# Editing a minibinder against a Streptomyces integrase

A histidine on one of the target's helices offered a binder two kinds of contact, a flat ring to pack against and nitrogen atoms for hydrogen bonds. Around it lay hydrophobic side chains, a pair of arginines and several loops. The target was a site-specific integrase from Streptomyces, possibly a single domain of it, and the binder was a helical protein of 66 residues.

Target sequence: MPRTVQRPILAQPDARALLAATRVDPLLHAAVSVMLMAGLRPTEAARLTVADYAPGDEPRLRVVGGRHIQIARSAAVAMDAYLASQEAEPGEPLLLGLQENLPQLVRRAAEQVGVQAGVHSLRRAAIAAALEDNPPHSHIEAYFGINKALDRKALTPLPEGYDAGMAATLEAAFGF

Starting binder: MSKKEFKALKKVLKKILKKAGKGKLYDKILKLFKKDEIVRNKAYILAAASKDQSDLISFVDKLAAQ

Folding the sequences together gives this model.
């Protein structure tokens, strides 16, 4: 039996519509926000703890596997709104209860707005948006945690603020 | 892009085109990668970003249609 044809890369207006459809569910909205505007894999989003998120003027995530990135302001807004509704300890999962249902919830939201998207469409759209500005590919690899880049030397220092620039690109593409 | 990164990209390109029954496109696409740094960098990221390579295949199809 042939494999189902993979969905095309989600266009930015469609990604924005999908993101907006999730606002009624603060937990899902926060998850979709970090996958779309910080490029997290679904498993990375599901494994975030409260301590992994640093709010403020330069909001940041510590992603499993060790990368630390500044995130888009709109993603921080979604995270702050979700956390304001919770009484969670620093070591607790940030997005509790999503890991089993996240693909189904994303699909349902996509159906509500008439777009063809699954849970993996969000990070793919983020990478595509980041590539439009033709940044150094090392910035993409570092920001999105692409550590299987074959002979890429991992020790080359990145310019200070590279992740703030990437966060700004994703904010421009998908921010609210 | 380093010489080793480009060699790896060529291997992936050959593999995905053979798997898709599109081996005849290899030389055409490789020529575009050699000519245009932006094109080969995008291809490299798409190749590295996921194991299923579907975004790279889609990008290559668009290049071939130009």
């Amino acid at each position: 039996m042939p494999r189902t044809v993979q969905r095309p890369i989600l266009a930015q207006p469609d990604a924005r519509a999908l993101l907006a459809a999730t606002r009624v569910d603060p937990l899902l909205h926060a998850a979709v926000s970090v996958m779309l505007m910080a490029g997290l894999r679904p498993t990375e989003a599901a494994r975030l703890t409260v301590a992994d998120y640093a709010p403020g003027d330069e909001p940041r995530l510590r992603v499993v596997g060790g990368r630390h990135i500044q995130i888009a302001r709109s993603a921080a807004v979604a995270m702050d709104a979700y956390l304001a509704s919770q009484e969670a300890e620093p070591g607790e999962p940030l997005l509790l209860g999503l890991q089993e249902n996240l693909p189904q919830l994303v699909r349902r939201a996509a159906e509500q707005v008439g777009v063809q998207a699954g849970v993996h469409s969000l990070r793919r759209a983020a990478i595509a948006a980041a590539l439009e500005d033709n940044p150094p590919h090392s910035h993409i690899e570092a920001y999105f945690g692409i550590n299987k880049a074959l002979d890429r030397k991992a020790l080359t220092p990145l310019p200070e603020g590279y992740d703030a620039g990437m966060a700004a690109t994703l904010e421009a593409a998908f921010g609210f | 892009m380093s010489k080793k990164e480009f060699k790896a990209l060529k291997k992936v390109l050959k593999k995905i085109l053979k798997k898709a029954g599109k081996g005849k496109l290899y030389d055409k696409i490789l020529k575009l990668f050699k000519k245009d740094e932006i094109v080969r960098n995008k291809a490299y990221i798409l190749a590295a970003a996921s194991k299923d390579q579907s975004d790279l295949i889609s990008f290559v199809d668009k290049l071939a249609a130009q």

All structures and binding outcomes here were computed, and no affinity was measured. Each candidate was made by editing the working design, the best binder so far, and replaced it only if predicted to be superior.

## Candidate 1: tyrosine 44 to histidine, aspartate 55 to tyrosine

This pair of edits was predicted to be severely damaging. Tyr44, on binder helix 3, had packed against the target's His137 and Ala149 and hydrogen-bonded to its Leu150 backbone. Asp55, on helix 4, had touched target Ile9 and formed a salt bridge with Arg124. The candidate had no reliable binding pose, and either the shorter ring or the lost charge could have been responsible.

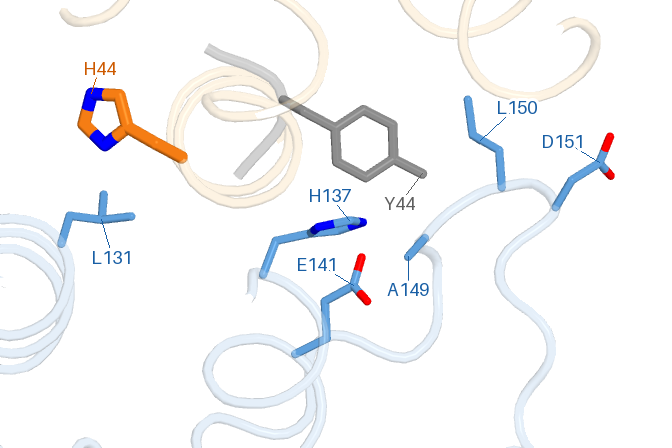
Tyrosine 44 to histidine, overlaid on the earlier pose, with the old side chain gray, the new one orange and target residues, including His137 and Leu150, blue. Throughout, dashed lines are the polar contacts of just the one model drawn; the text counts only contacts that most of the models share.

## Candidate 2: alanine 8 to leucine, alanine 49 to phenylalanine

Predicted affinity decreased. Ala8, on helix 1, had rested against target Leu150, while Ala49, on helix 3, had grazed Ile127 and Ile146. Larger hydrophobic groups can fill gaps beside such residues, but here the binder could no longer be placed with confidence. One or both may have been too bulky.

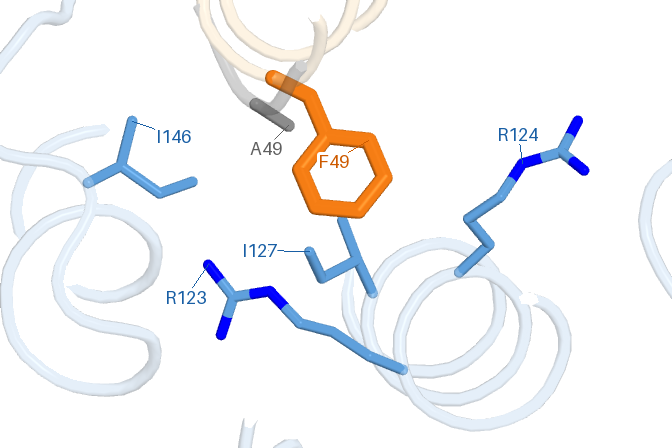
Alanine 49 to phenylalanine, near target Arg123, Arg124, Ile127 and Ile146.

## Candidate 3: leucine 9 to isoleucine

The edit was predicted to be tolerated. The binder's Leu9, on helix 1, had made no consistent target contact, and isoleucine only brushed target Leu150. Binder Asp55 also gained packing against Arg124, but the candidate was no better overall and was not kept.

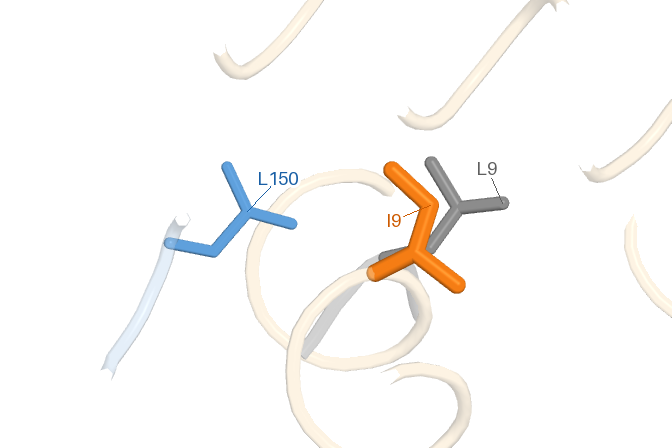
Leucine 9 to isoleucine, beside target Leu150.

## Candidate 4: lysine 24 to glutamate

Predicted affinity was essentially unchanged. Neither side chain at this helix 2 position engaged the target, which probably explained why reversing the charge mattered so little. Lysine stayed.

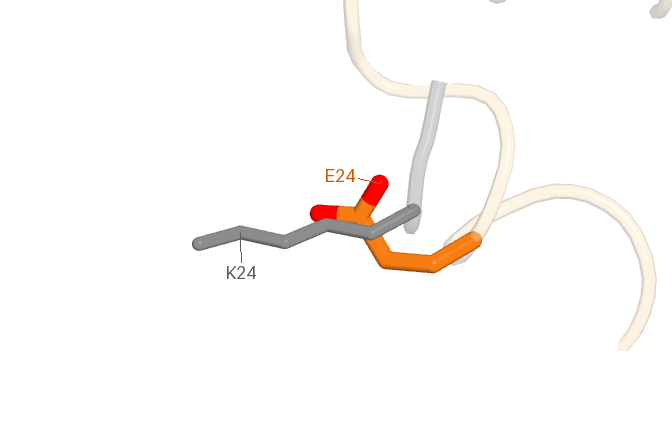
Lysine 24 to glutamate, with no target residue close enough to be drawn.

## Candidate 5: isoleucine 38 to asparagine

This candidate was superior by the score and became the working design. Position 38, on helix 3, packed against target Asn134 both before and after the edit, and binder Asn41 gained a contact with His137. An amide may have suited the polar neighbor better than a hydrocarbon did, although no new hydrogen bond appeared.

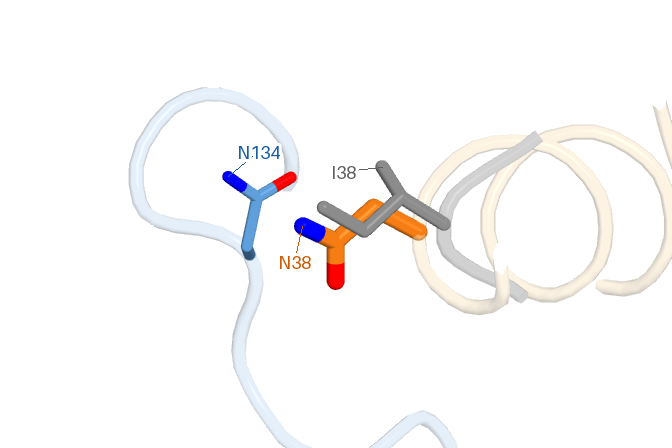
Isoleucine 38 to asparagine, beside target Asn134.

## Candidate 6: valine 12 to threonine, asparagine 38 to glycine, asparagine 41 to serine

Together these edits were predicted to be damaging. On helix 1, Thr12 lost the packing that valine had made with target Leu150. On helix 3, Gly38 and Ser41 kept only glancing contact with the target's Asn134 and His137, respectively. The interface thinned in three places, so the loss could not be assigned to one.

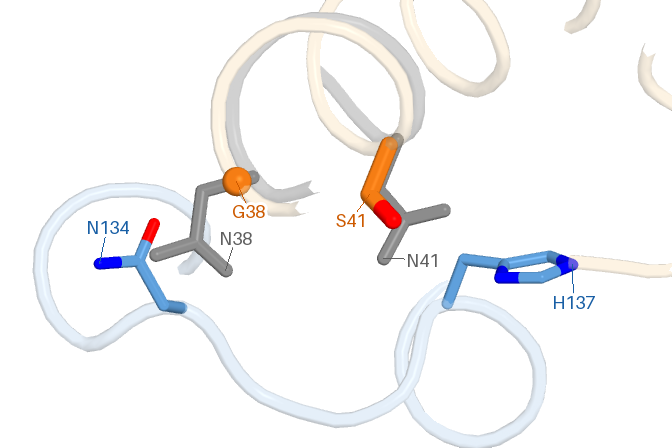
Asparagine 38 to glycine and asparagine 41 to serine, near target Asn134 and His137.

## Candidate 7: alanine 49 to glutamate

Predicted affinity decreased. Where alanine had made only faint contacts, glutamate packed against target Arg123 and Ile127 and formed a salt bridge with Arg123. The binder also shifted. Its Met1 and Glu5 made new contacts with His137, and Glu5 escaped the like charge of target Glu141, but Asn38 left Asn134 and Asn41 moved from His137 to Leu131. These exchanges did not clearly explain the decline, but they showed that a new salt bridge need not improve a design.

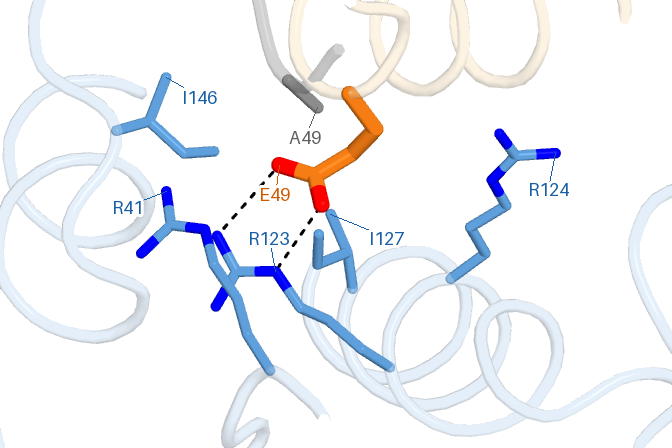
Alanine 49 to glutamate, near target Arg41, Arg123, Arg124 and Ile127.

## Candidate 8: valine 12 to alanine, asparagine 41 to serine, alanine 48 to glycine

The candidate was far inferior by the score and had no dependable pose. Val12 and the helix 3 residue Ala48 had both packed against target Leu150, and Asn41 against His137. Every edit removed side-chain volume, and glycine also tends to destabilize helices, so poorer packing and a looser helix were both plausible causes.

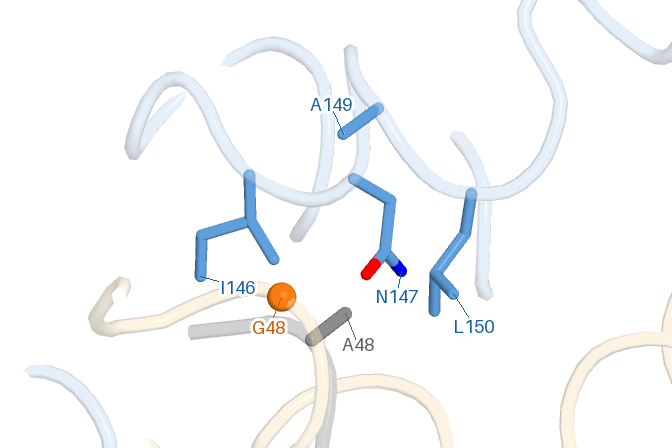
Alanine 48 to glycine, near target Ile146, Ala149 and Leu150.

## Candidate 9: valine 12 to alanine, tyrosine 44 to phenylalanine, aspartate 55 to alanine

Predicted affinity decreased sharply. In the working design, Val12 touched target Leu150, Tyr44 packed against His137 and Leu150 while hydrogen-bonding to Asp151, and Asp55 paired with Arg124. The edits removed hydrophobic bulk, a hydroxyl and a charge at once. No convincing complex remained from which to separate their effects.

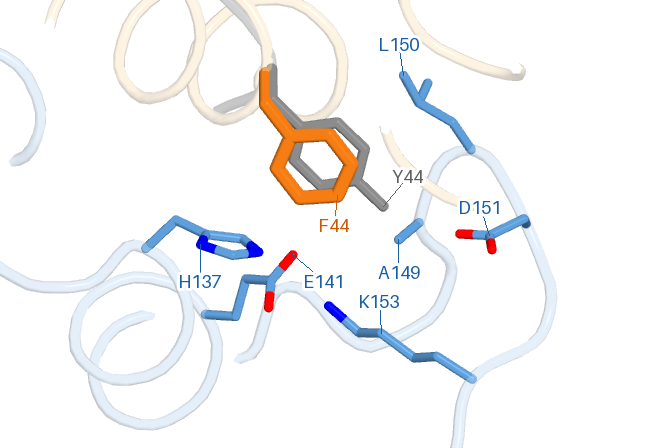
Tyrosine 44 to phenylalanine, overlaid on the earlier pose near target His137, Leu150 and Asp151.

## Candidate 10: lysine 7 to glutamate

This charge reversal was predicted to be tolerated. Position 7, on helix 1, had no lasting target contact with either residue. Binder Asn41 lost its packing against His137 at no evident cost, and the working design was retained.

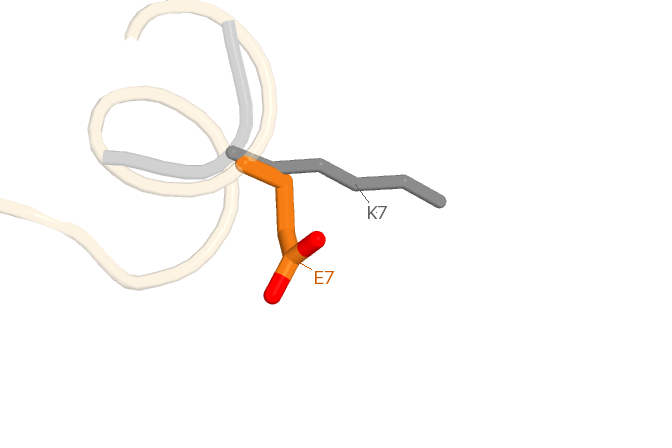
Lysine 7 to glutamate, with no target residue within drawing range.

## Candidate 11: alanine 8 to leucine, asparagine 38 to tyrosine, leucine 46 to phenylalanine

The combination was predicted to be highly damaging, leaving the binder's position uncertain. Ala8 had packed against target Leu150, Asn38 against Asn134, and Leu46, on helix 3, against Leu131. Enlarging three residues that already touched the target may have crowded the interface. Leu8 had now appeared in two inferior candidates, though never alone.

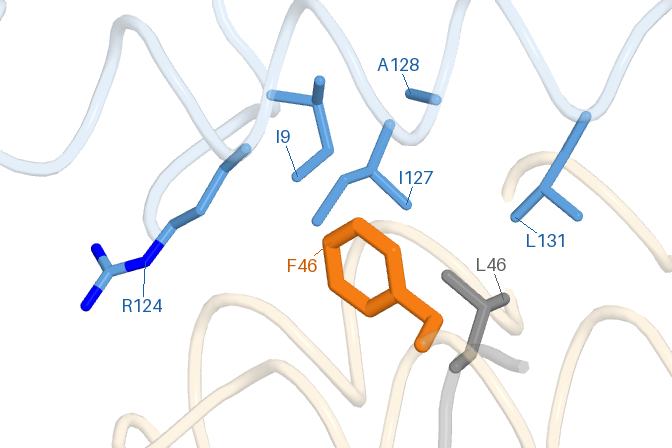
Leucine 46 to phenylalanine, near target Ile9, Ile127, Ala128 and Leu131.

## Candidate 12: asparagine 41 to phenylalanine

With this single edit, predicted affinity decreased steeply. Asn41 had lain against target His137. A phenyl ring can stack on histidine, yet no credible pose emerged, suggesting that this position could not accommodate a large, nonpolar ring.

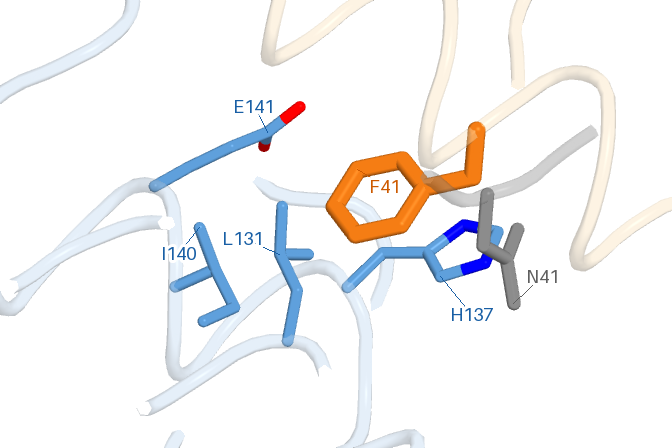
Asparagine 41 to phenylalanine, near target Leu131, His137, Ile140 and Glu141.

## Candidate 13: isoleucine 45 to glutamate

This candidate was greatly inferior by the score. Ile45, on helix 3, had packed among the target's Leu131, His137, Ile140 and Glu141. Glutamate would have buried a charge against hydrophobic side chains and near another acid, a likely reason that no well-defined complex was found.

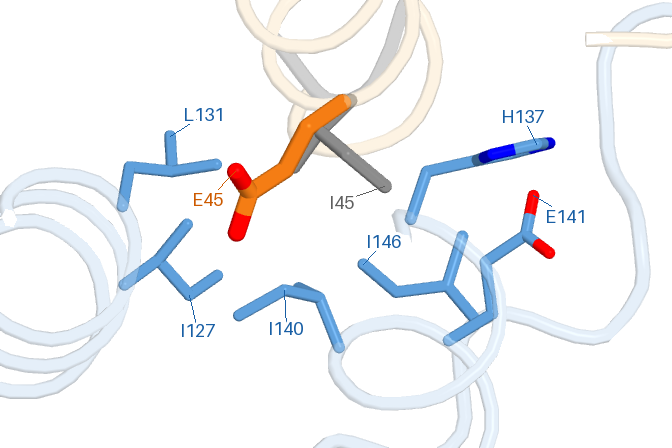
Isoleucine 45 to glutamate, overlaid on the earlier pose near target Leu131, His137, Ile140 and Glu141.

## Candidate 14: tyrosine 44 to asparagine

The edit was predicted to be severely damaging, and the pose became unreliable. Tyrosine had spanned target His137 and Leu150 and hydrogen-bonded to Asp151. Asparagine can also form hydrogen bonds, but it probably lacked both the reach and the broad packing surface of tyrosine.

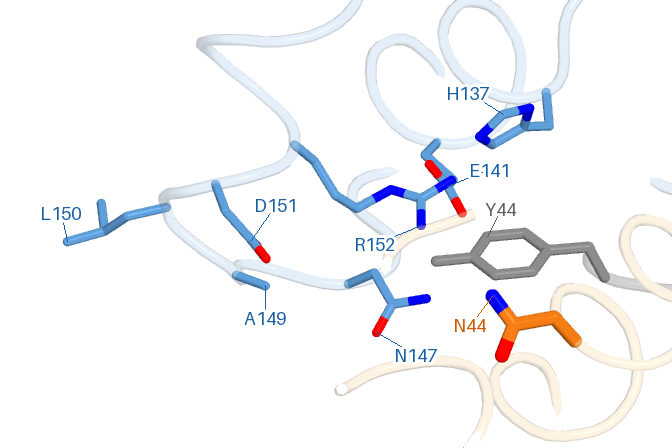
Tyrosine 44 to asparagine, near target His137, Leu150 and Asp151.

## Candidate 15: leucine 9 to valine, lysine 35 to asparagine, serine 58 to asparagine

Predicted affinity held about level. Val9 gave up leucine's marginal contact with target Leu150, and position 35, on helix 2, stayed clear of the target. On helix 4, Asn58 newly brushed target Gln6, while binder Ser54 lost its hydrogen bond to that residue. These changes appeared peripheral, and the candidate was set aside.

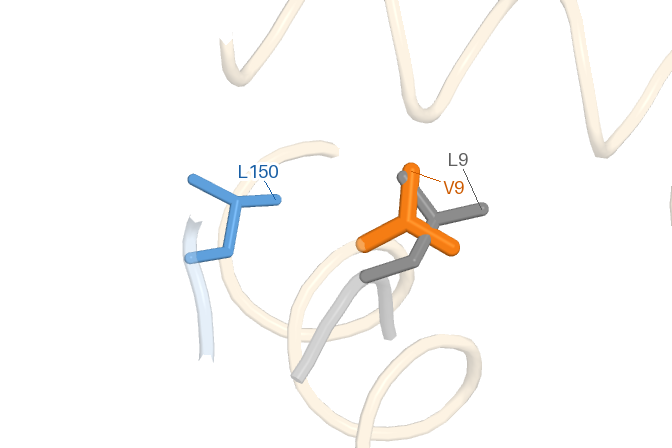
Leucine 9 to valine, beside target Leu150.

## Candidate 16: valine 12 to lysine, alanine 49 to glutamate, serine 58 to asparagine

These edits were predicted to be strongly advantageous, and all three entered the working design. Lys12 exchanged valine's contact with target Leu150 for packing against Ala149 and a hydrogen bond to its backbone. Glu49 again packed against Arg123 and Ile127 and formed a salt bridge with Arg123, while Asn58 made no steady contact.

The binder shifted much as in candidate 7. Its Asn38 and Asn41 left target Asn134 and His137, and Glu5 moved away from Glu141. Met1 packed against His137 and hydrogen-bonded through its backbone to Asn134, and Glu5 bonded to the His137 backbone.

Glu49 alone had been predicted to be damaging, so its value depended on the accompanying edits. Lys12 may have supported the shifted pose by reaching the target loop, but it was never tested alone.

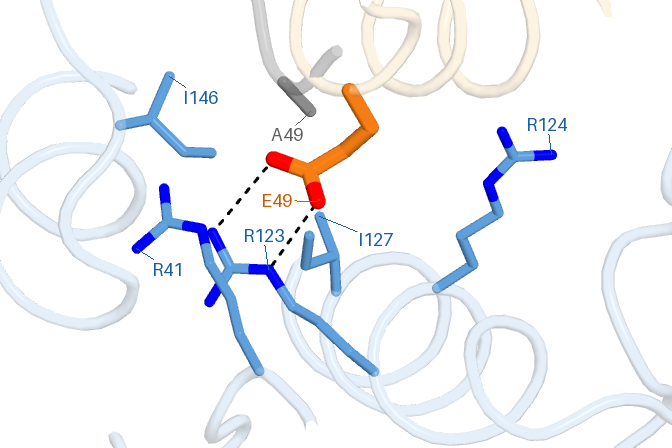
Alanine 49 to glutamate, with target Arg41, Arg123, Arg124, Ile127 and Ile146.

## Candidate 17: glutamate 5 to histidine, tyrosine 44 to phenylalanine, asparagine 58 to glutamate

Predicted affinity decreased drastically, and no trustworthy pose remained. Glu5, on helix 1, had hydrogen-bonded to both the side chain and backbone of target His137. Tyr44 had packed against His137, Ile140, Glu141, Ala149 and Leu150 and hydrogen-bonded to Glu141. Since Asn58 had not engaged the target, disruption of those hydrogen bonds seemed the likelier cause, although no edit was isolated.

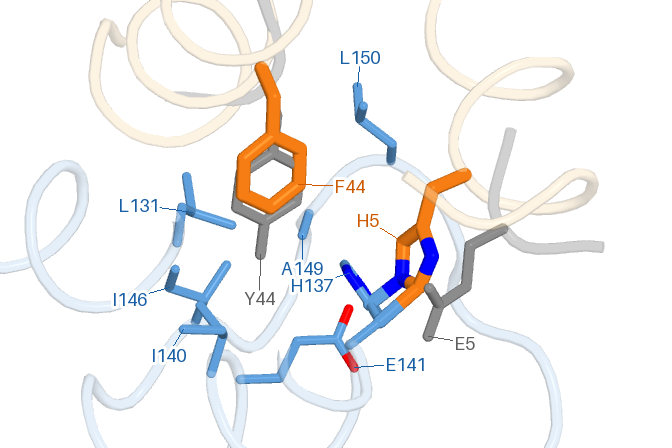
Glutamate 5 to histidine and tyrosine 44 to phenylalanine, near target His137, Glu141 and Leu150.

## Candidate 18: lysine 51 to aspartate, glutamine 53 to histidine

The candidate was superior by the score, and both edits were kept. These positions, in the loop between helices 3 and 4, had no steady target contact before or after. However, Glu49 gained packing and a salt bridge with target Arg124, while Lys12 lost its hydrogen bond to Ala149. The benefit was presumably indirect, perhaps through altered loop shape or a more negative charge near the target's arginines.

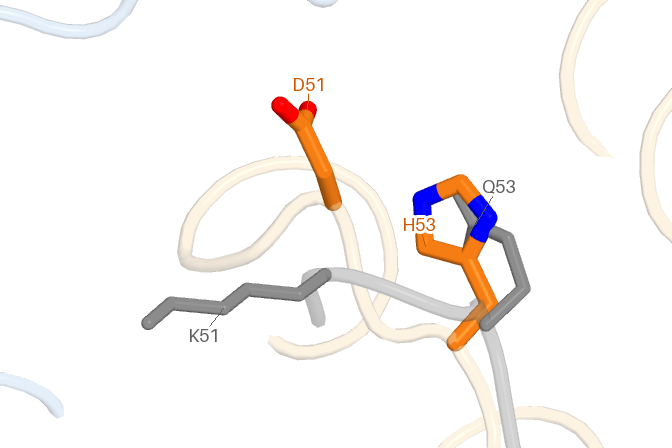
Lysine 51 to aspartate and glutamine 53 to histidine, with no target residue near enough to be drawn.

## The final design

Candidate 18 was the best overall, with a confidently modelled interface and a predicted affinity far above that of the start. It carried Lys12, Asn38, Glu49, Asp51, His53 and Asn58.

Final binder: MSKKEFKALKKKLKKILKKAGKGKLYDKILKLFKKDENVRNKAYILAAESDDHSDLINFVDKLAAQ

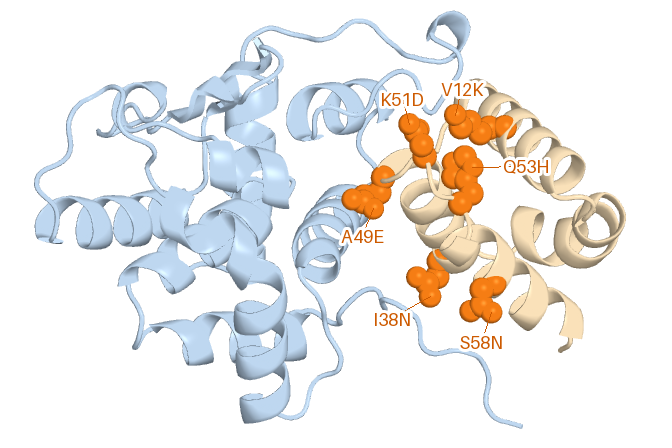
The final complex, with the target pale blue, the binder pale orange and side chains that differ from the start shown as orange spheres.

## What the target wanted from a binder

The predictions favored an interface centered on binder helix 3. Position 45 called for a hydrophobic side chain, with isoleucine finally lying against target Ile9, Arg124, Ile127, Ala128 and Leu131. Position 44 called for tyrosine, which packed between His137 and the loop bearing Leu150 and hydrogen-bonded to Glu141. Every candidate lacking it fared much worse, though only asparagine was tested alone.

Polar contacts flanked this core. Glu5 hydrogen-bonded to target His137, Glu49 paired with Arg123 and Arg124, and Asp55 also paired with Arg124. Glu49 was favored only once Lys12 and Asn58 accompanied it. Binder Ala8, Leu9 and Lys12 covered the target loop at Ala149 and Leu150.

The predictions argued most directly against an acid at position 45, a short polar residue at 44 and a bulky aromatic at 41. Enlarging or trimming several contact residues together was also disfavored, whereas charge reversals at positions 7 and 24, away from the target, made little difference.